# A nanobody on the strands of an adhesin GIN domain

The binder covers a patch of β-strand surface, with charged and nonpolar side chains close together, on an auto-transporter adhesin head GIN domain-containing protein from a Verrucomicrobiota bacterium.

Target sequence: MSLAGCNSQSGSIIEESLERVYPIEANADITVQNEDGAVLVYGSNTNELQIHATKKAYSSRRLKEIAIDVSVHATTVSIGTKFPPKRRWALTDHSGTVDYTIVLPATTNLQQLRLAAGEILVDGMRGLQQS

Starting nanobody (VHH): QVKLEESGGGLVQAGGSLRLSCAASERISDSSSIAWFRQAPGAEREFVAVIEWSSDFTYYADSVKGRFTISRDNAKVTVYLQMNNLKREDTAVYFCAVNSSSISSPRPKDYDYWGQGTQVTVSS

In silico complex, binder last:
Amino acid sequence: MSLAGCNSQSGSIIEESLERVYPIEANADITVQNEDGAVLVYGSNTNELQIHATKKAYSSRRLKEIAIDVSVHATTVSIGTKFPPKRRWALTDHSGTVDYTIVLPATTNLQQLRLAAGEILVDGMRGLQQS
Amino acid sequence: QVKLEESGGGLVQAGGSLRLSCAASERISDSSSIAWFRQAPGAEREFVAVIEWSSDFTYYADSVKGRFTISRDNAKVTVYLQMNNLKREDTAVYFCAVNSSSISSPRPKDYDYWGQGTQVTVSS
């Protein structure tokens, strides 16, 4: 790796975690979009959406730039990762990831699950799944 | 130890408004979430709304969406619940609660500290 493009980095990853819990309808339609990182989805026998997200980056400033947007409207749920507009030389894009663990009622419909890079796992869902 | 004190409850006619306040005894961490819950006699404690201390995230129970607004004043270490268009079914003791572990949740078990509650009574 050329250190000129990553100068001043210690090589240490810092992380910040959050959890959000929402009551949702058993037949909700779920859309998930992530950039880099994992998206692990598990079905449950509850009527709750649980989102655990771990943001990882080389600086606190970068961690704060990574947004986790969740929208719950009636039977539609959208979960998305948002980065600020890409800087021209793009080297900072490699320092930011979000790992999601999402627990959904097994009856909900996973309408869309998109990931730019990383691991996808879906387990225990009985509803309609589309990726 | 965070102590929470609710105020602003009282008797109001249906269609009226009240504003509840929840003041904290000391600074609340940036990772905190603060929620309002309510409990009517003989009923389970019900989630009303939650706000994150350091983000614009808020979330409301369906029964109060469009009528109630949660907000905060970080300098006063206070969270508010503006309650408009009150209905008889809004009658309850209202509690504020704080979670310091980055969990924004409708579940009472996820909250570490609770206020004493303030009574809201909506009459016809």

Structures and outcomes here are all computed, so every statement about binding is a prediction from a modeled interface, with no measurement behind it. Numbering runs sequentially along each chain and follows no antibody scheme.

At the start, the binder's CDR3 lies along a target strand. Binder S102 forms a backbone hydrogen bond with target E19, and binder S104 pairs likewise with E19 and V21. Binder I103 rests against E19, while S105, P106 and R107 gather around target V21, and R107 forms a salt bridge with target E48. From CDR2, binder E52 forms a salt bridge with target R20, binder F57 lies against R20 and Y22, and binder Y59 meets Y22 and P23.

Each design mutates the parent, meaning the best design so far, and is compared with it. All mutations are in the binder.

## The CDR3 strand and binder position 59

Y59F with S102D makes the binder less likely to bind, by the model. The variant has no reliable pose, so only the parent's contacts can guide an explanation. Y59F keeps the ring that meets target Y22 and P23 but removes its hydroxyl. S102D adds a negative charge where serine touches target L18 and pairs with the backbone of acidic E19. Either could be responsible.

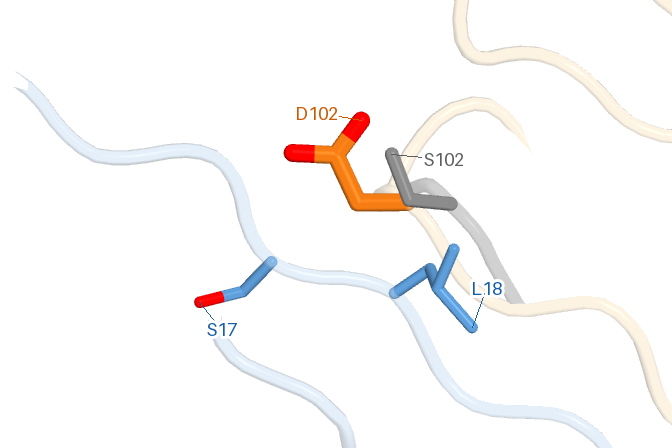
S102D laid onto the parent's pose near target S17 and L18, with the old side chain gray, the new one orange and target residues blue. Each close-up shows one of several predicted models, with close polar atoms joined by dashes; the description keeps to bonds found in a majority of the models.

With Y59M and P106M, computed binding goes down sharply, and the model cannot place the binder with confidence. Flexible methionines replace both the aromatic ring against target Y22 and P23 and the rigid proline against target V21. Lost packing and a looser CDR3 are both plausible causes.

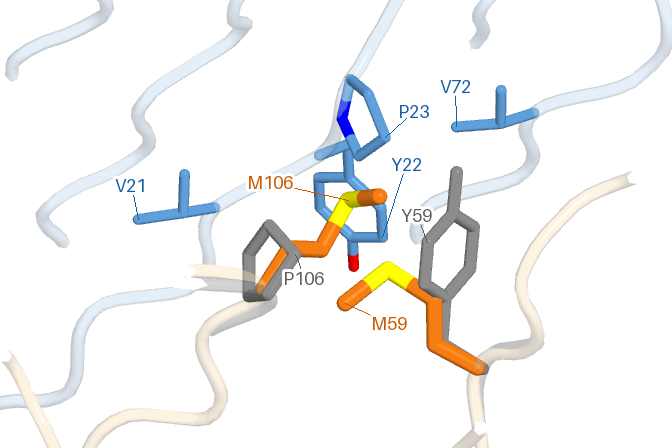
P106M and Y59M on the parent's pose, with target V21, Y22, P23 and V72.

S102E alone is computed to be unfavorable, again without a dependable pose. Serine's hydrogen bond to target E19 uses the backbone, which glutamate could also offer, so the side chain is the likelier problem. An acid may be unwelcome between nonpolar target L18 and negatively charged E19, which would also fit the aspartate design.

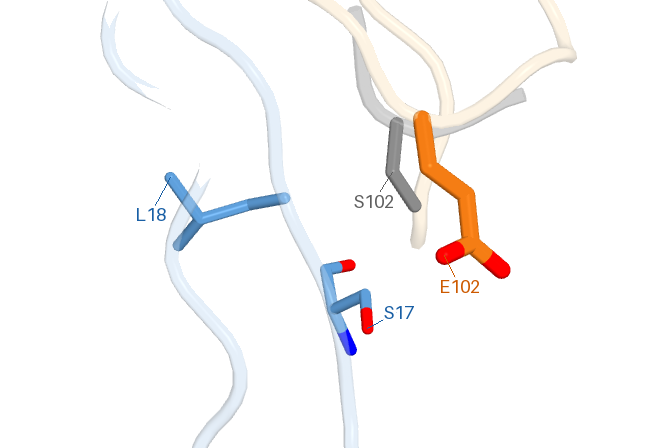
S102E on the parent's pose, beside target S17 and L18.

Computed binding also goes down for S105D with R107L. Both original residues touch target V21, and arginine supplies the salt bridge to target E48. Leucine cannot form that bridge, and aspartate adds negative charge near an already acidic surface. This suggests a poorer charge match, though no firm pose is available to check it.

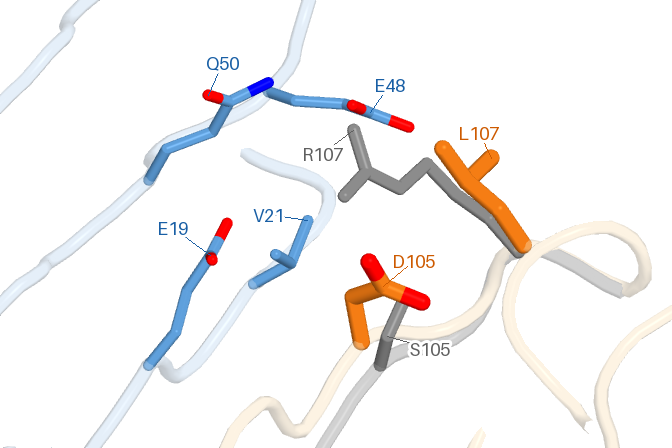
R107L and S105D on the parent's pose, with target E19, V21, E48 and Q50.

A design carrying Y59F and S104R is far less likely to bind, by the model, and its placement is uncertain. Binder S104 pairs with the backbone of target E19 and V21, where a long, positive arginine might crowd the strand or repel nearby target R20. Y59F has now appeared with different partners but never alone, so its share is unknown.

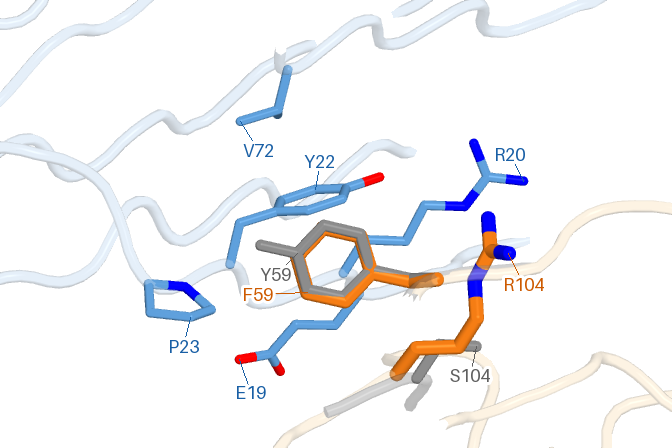
S104R and Y59F on the parent's pose, with target E19, R20, Y22, P23 and V72.

I103H together with S104H is computed to be strongly unfavorable, and no clear pose emerges. Polar rings replace the isoleucine lying against target E19 and the small serine that pairs with the strand. Their combined bulk may keep the backbones apart. The starting design remains the parent.

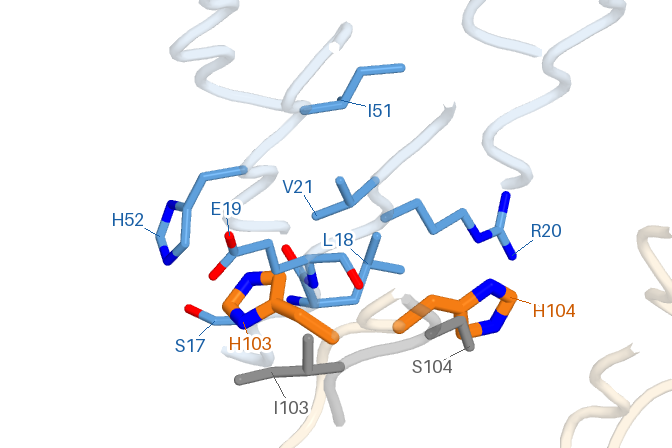
S104H and I103H on the parent's pose, along target S17 to V21 and near target I51 and H52.

## Around target R20 and Y22

F57Y makes the binder more likely to bind, by the model. The ring still lies against target R20 and Y22, and the tyrosine now also hydrogen bonds to Y22. Since only a hydroxyl has been added, the gain probably comes from a polar contact made without sacrificing packing. This design becomes the parent.

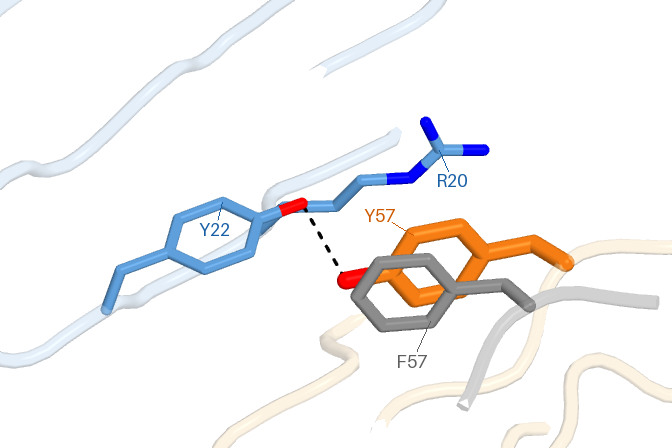
F57Y beside target R20 and Y22.

S104N leaves computed binding about the same. Asparagine keeps the backbone pairing with target V21, adds a hydrogen bond to that residue's backbone and touches target Y22, but loses the pairing with E19.

The pose also shifts. Binder E52 trades its salt bridge with target R20 for packing and a hydrogen bond with Y22. Binder Y57 leaves R20 and moves its hydrogen bond from Y22 to the backbone of target P23. Gains and losses appear to cancel, and the parent keeps S104.

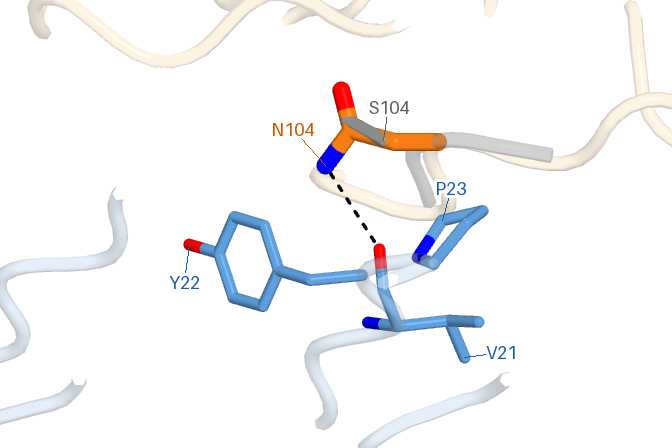
S104N with target V21, Y22 and P23, the old binder laid onto the new pose.

When S104N is paired with R107T, computed binding falls steeply and the pose becomes unreliable. S104N alone is roughly neutral, so this points to R107T, at least in the presence of asparagine. Threonine is short and uncharged, and cannot replace arginine's salt bridge to target E48. It probably covers less of target V21 too.

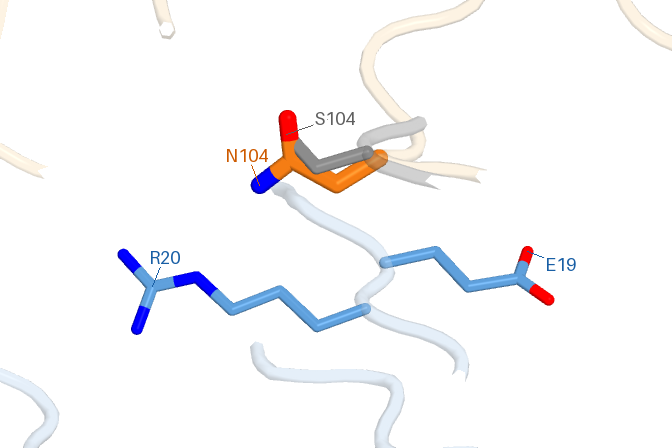
S104N on the parent's pose, near target E19 and R20.

## CDR3 beside target V21

The combination of S31N and P106Y is computed to be strongly favorable. Binder position 31, in CDR1, makes no lasting target contact as either residue. At 106, proline touches only target V21, whereas tyrosine spreads across V21, Y22, P23 and E48 and hydrogen bonds to E48. It also forms a backbone hydrogen bond with V21, plausibly using the amide hydrogen that proline lacks.

These contacts suggest P106Y as the source of the gain, although this design cannot exclude an indirect effect of S31N. Both mutations are carried forward.

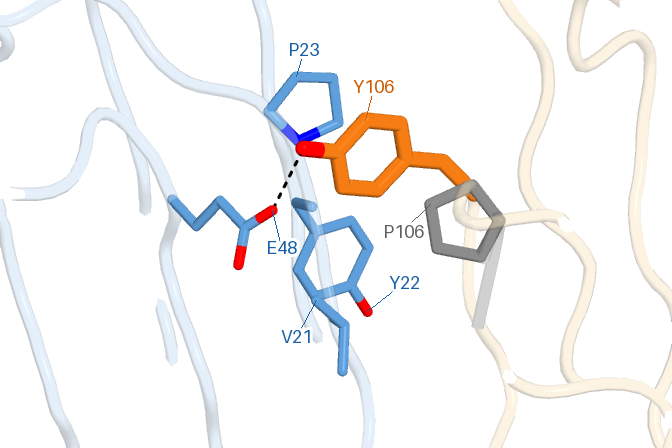
P106Y with target V21, Y22, P23 and E48.

Against this new parent, S104Q with S105D is much less likely to bind, by the model, and yields no trustworthy pose. Glutamine lengthens the side chain at the residue that pairs with target E19 and V21, and aspartate puts a charge against nonpolar V21. Either may disturb the strand; S105D is common to this and an earlier unfavorable design but is untested alone.

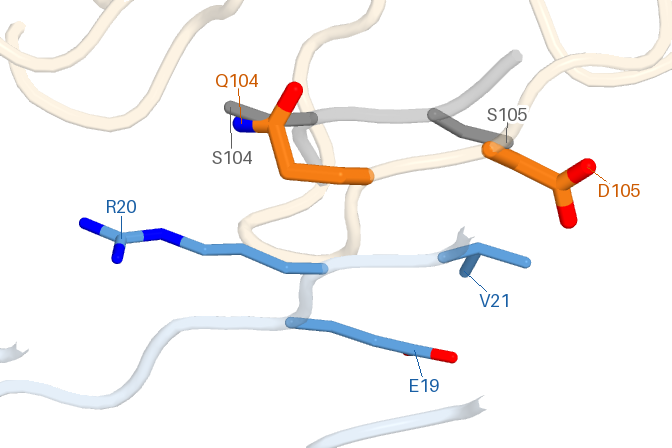
S104Q and S105D on the parent's pose, with target E19, R20 and V21.

## The interface tyrosines and binder position 103

Y57V and I103P together send computed binding far down, leaving the binder's placement in doubt. Valine lacks both the ring that covers target R20 and Y22 and the hydroxyl that can bond to Y22. Proline replaces the isoleucine against target E19, and may bend CDR3 between its backbone-paired residues, S102 and S104.

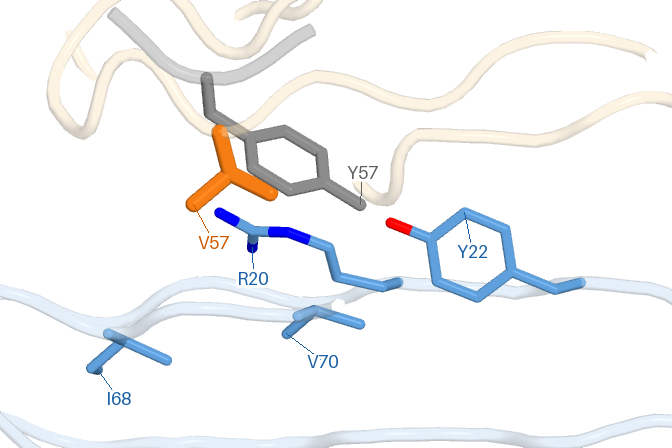
Y57V with target R20, Y22, I68 and V70.

Reverting with Y57F and Y106P is computed to be highly unfavorable, and the model settles on no convincing pose. Phenylalanine gives up the hydroxyl directed at target Y22. Proline cannot donate a backbone hydrogen bond to target V21 or match tyrosine's spread toward P23 and E48. Binder N31 is still present, so it does not sustain the gain by itself.

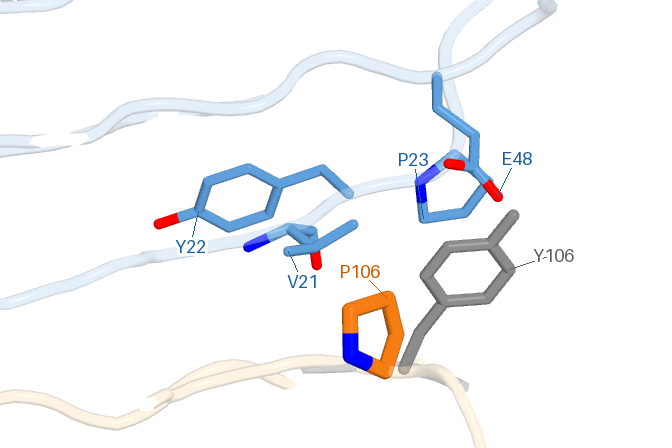
Y106P on the parent's pose, with target V21, Y22, P23 and E48.

For Y57F with I103M, computed binding goes down a long way. Binder F57 loses the hydrogen bond to target Y22 but touches V70 and V72 as well as R20 and Y22. Methionine reaches target V21 in addition to E19.

Elsewhere, binder V50 meets target Y22, binder S104 hydrogen bonds to it, and binder Y59 bonds to the backbone of target P23. However, binder S105 leaves V21, and the salt bridge from binder R107 to target E48 disappears. The new contacts evidently do not compensate.

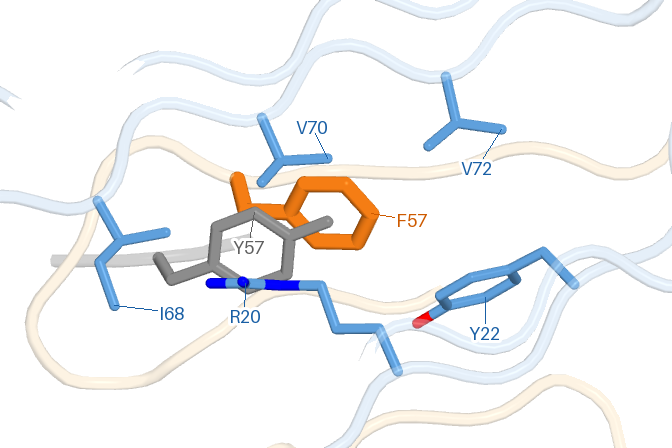
Y57F with target R20, Y22, I68, V70 and V72.

Y57F by itself is less likely to bind than the parent, by the model. The ring touches target R20, Y22 and V70, but its hydrogen bond to Y22 is gone. Binder V50, Y59 and S104 gain the same contacts as in the previous design, while binder S102, I103 and S105 lose their packing against the target strand.

This supports a role for the hydroxyl at 57. The drop is also smaller than in the preceding two designs, implying that Y106P and I103M each add a cost when 57 is phenylalanine.

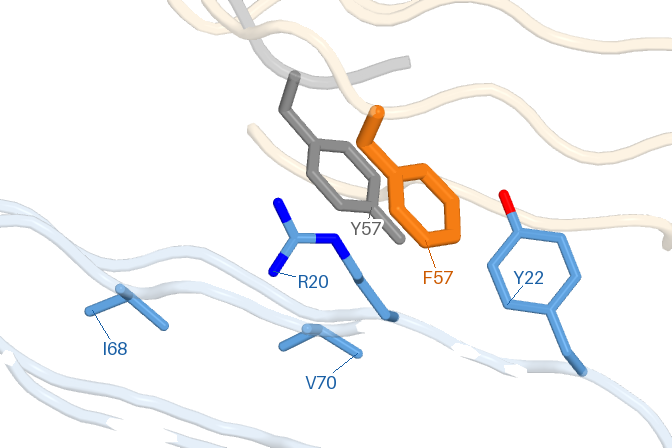
Y57F with target R20, Y22, I68 and V70.

Y59V combined with Y106H is computed to be very unfavorable, with no pose secure enough to interpret. In this parent, binder Y59 lies against target Y22 and V72, which valine may be too short to span. Histidine at 106 could still pair with the backbone of target V21, but may not cover the surface out to E48. Their effects cannot be separated.

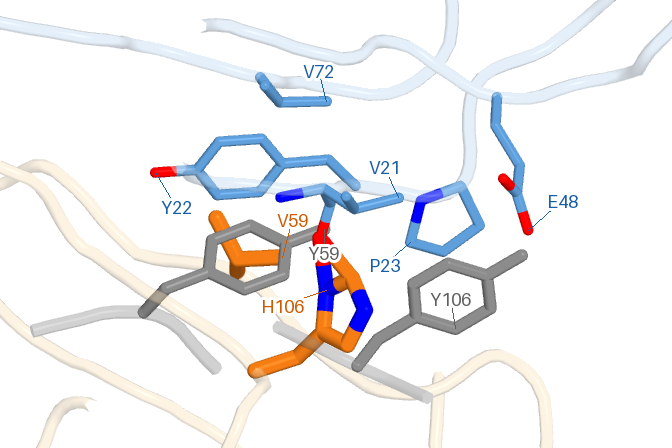
Y106H and Y59V with target V21, Y22, P23, E48 and V72.

## Binder position 50 and target Y22

With V50F and I103L, computed binding goes up. Binder V50, in CDR2, has no consistent target contact in the parent, whereas the larger phenylalanine reaches target Y22. Leucine keeps isoleucine's contact with target E19. Binder Y57 gains packing against target V70 and a hydrogen bond to its backbone, while binder S102 loses touch with target L18.

Fuller enclosure of Y22 is a reasonable explanation, but neither mutation is tested alone. Both pass into the new parent.

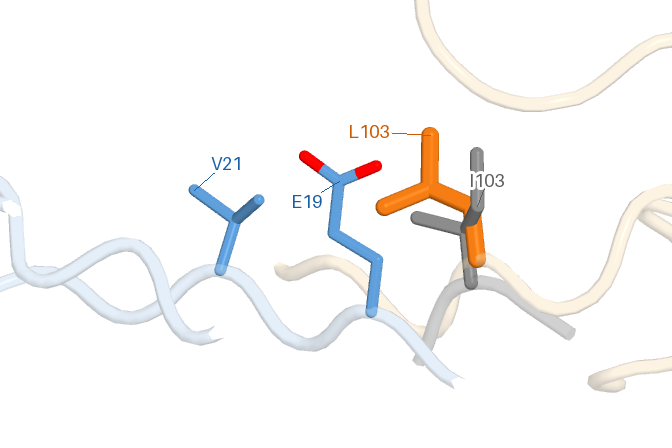
I103L beside target E19 and V21.

F50Q makes the binder far less likely to bind, by the model. Binder Q50 keeps no regular contact with the target, so the packing on Y22 is lost, and binder S105 also comes away from target V21. A flexible, polar side chain appears to be a poor substitute for the ring, and the parent keeps F50.

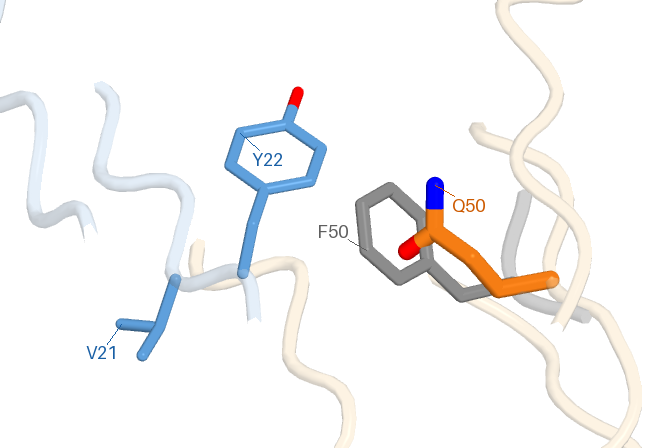
F50Q beside target V21 and Y22.

## What the target wants from a binder

The best design overall carries S31N, V50F, F57Y, I103L and P106Y. It is far more likely to bind than the starting design, by the model, and its interface is predicted with confidence.

Its sequence: QVKLEESGGGLVQAGGSLRLSCAASERISDNSSIAWFRQAPGAEREFVAFIEWSSDYTYYADSVKGRFTISRDNAKVTVYLQMNNLKREDTAVYFCAVNSSSLSSYRPKDYDYWGQGTQVTVSS

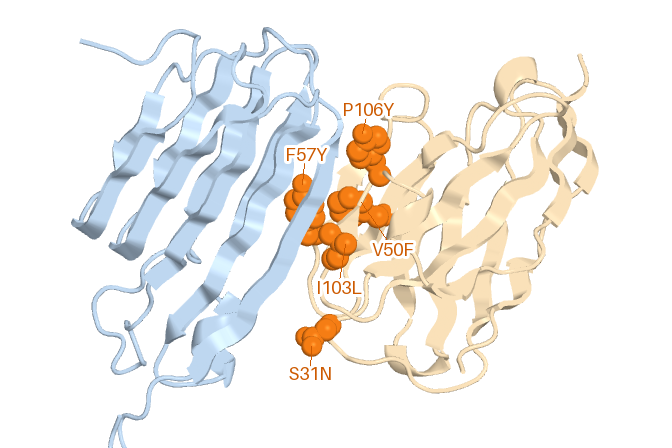
The whole final complex, with the target pale blue, the binder pale orange and side chains that differ from the start as orange spheres.

The predictions favor aromatic side chains around target Y22, supplied by binder F50, Y57, Y59 and Y106. Tyrosine is preferred to phenylalanine at 57, where it hydrogen bonds to target Y22 and the backbone of V70. At 106, tyrosine combines backbone pairing to target V21 with broad packing and a hydrogen bond to E48. The case for Y59 is weaker, since it changes only alongside other mutations.

They also favor a CDR3 that lies closely along target E19 to V21, with small serines at binder 102, 104 and 105 and leucine or isoleucine at 103. Asparagine is tolerated at 104, with a shifted pose. Binder R107 supplies the positive charge for target E48. Binder E52 supplies the negative charge for target R20, though it is never mutated, and N31 has no demonstrated role.

The predictions argue against glutamate at binder 102, glutamine at 50, methionine at 103, proline at 106 and removing the arginine at 107, some of these in only one sequence background. On evidence from paired mutations alone, they also discourage aspartate at 102 or 105, histidine or proline at 103, and long or bulky side chains at 104.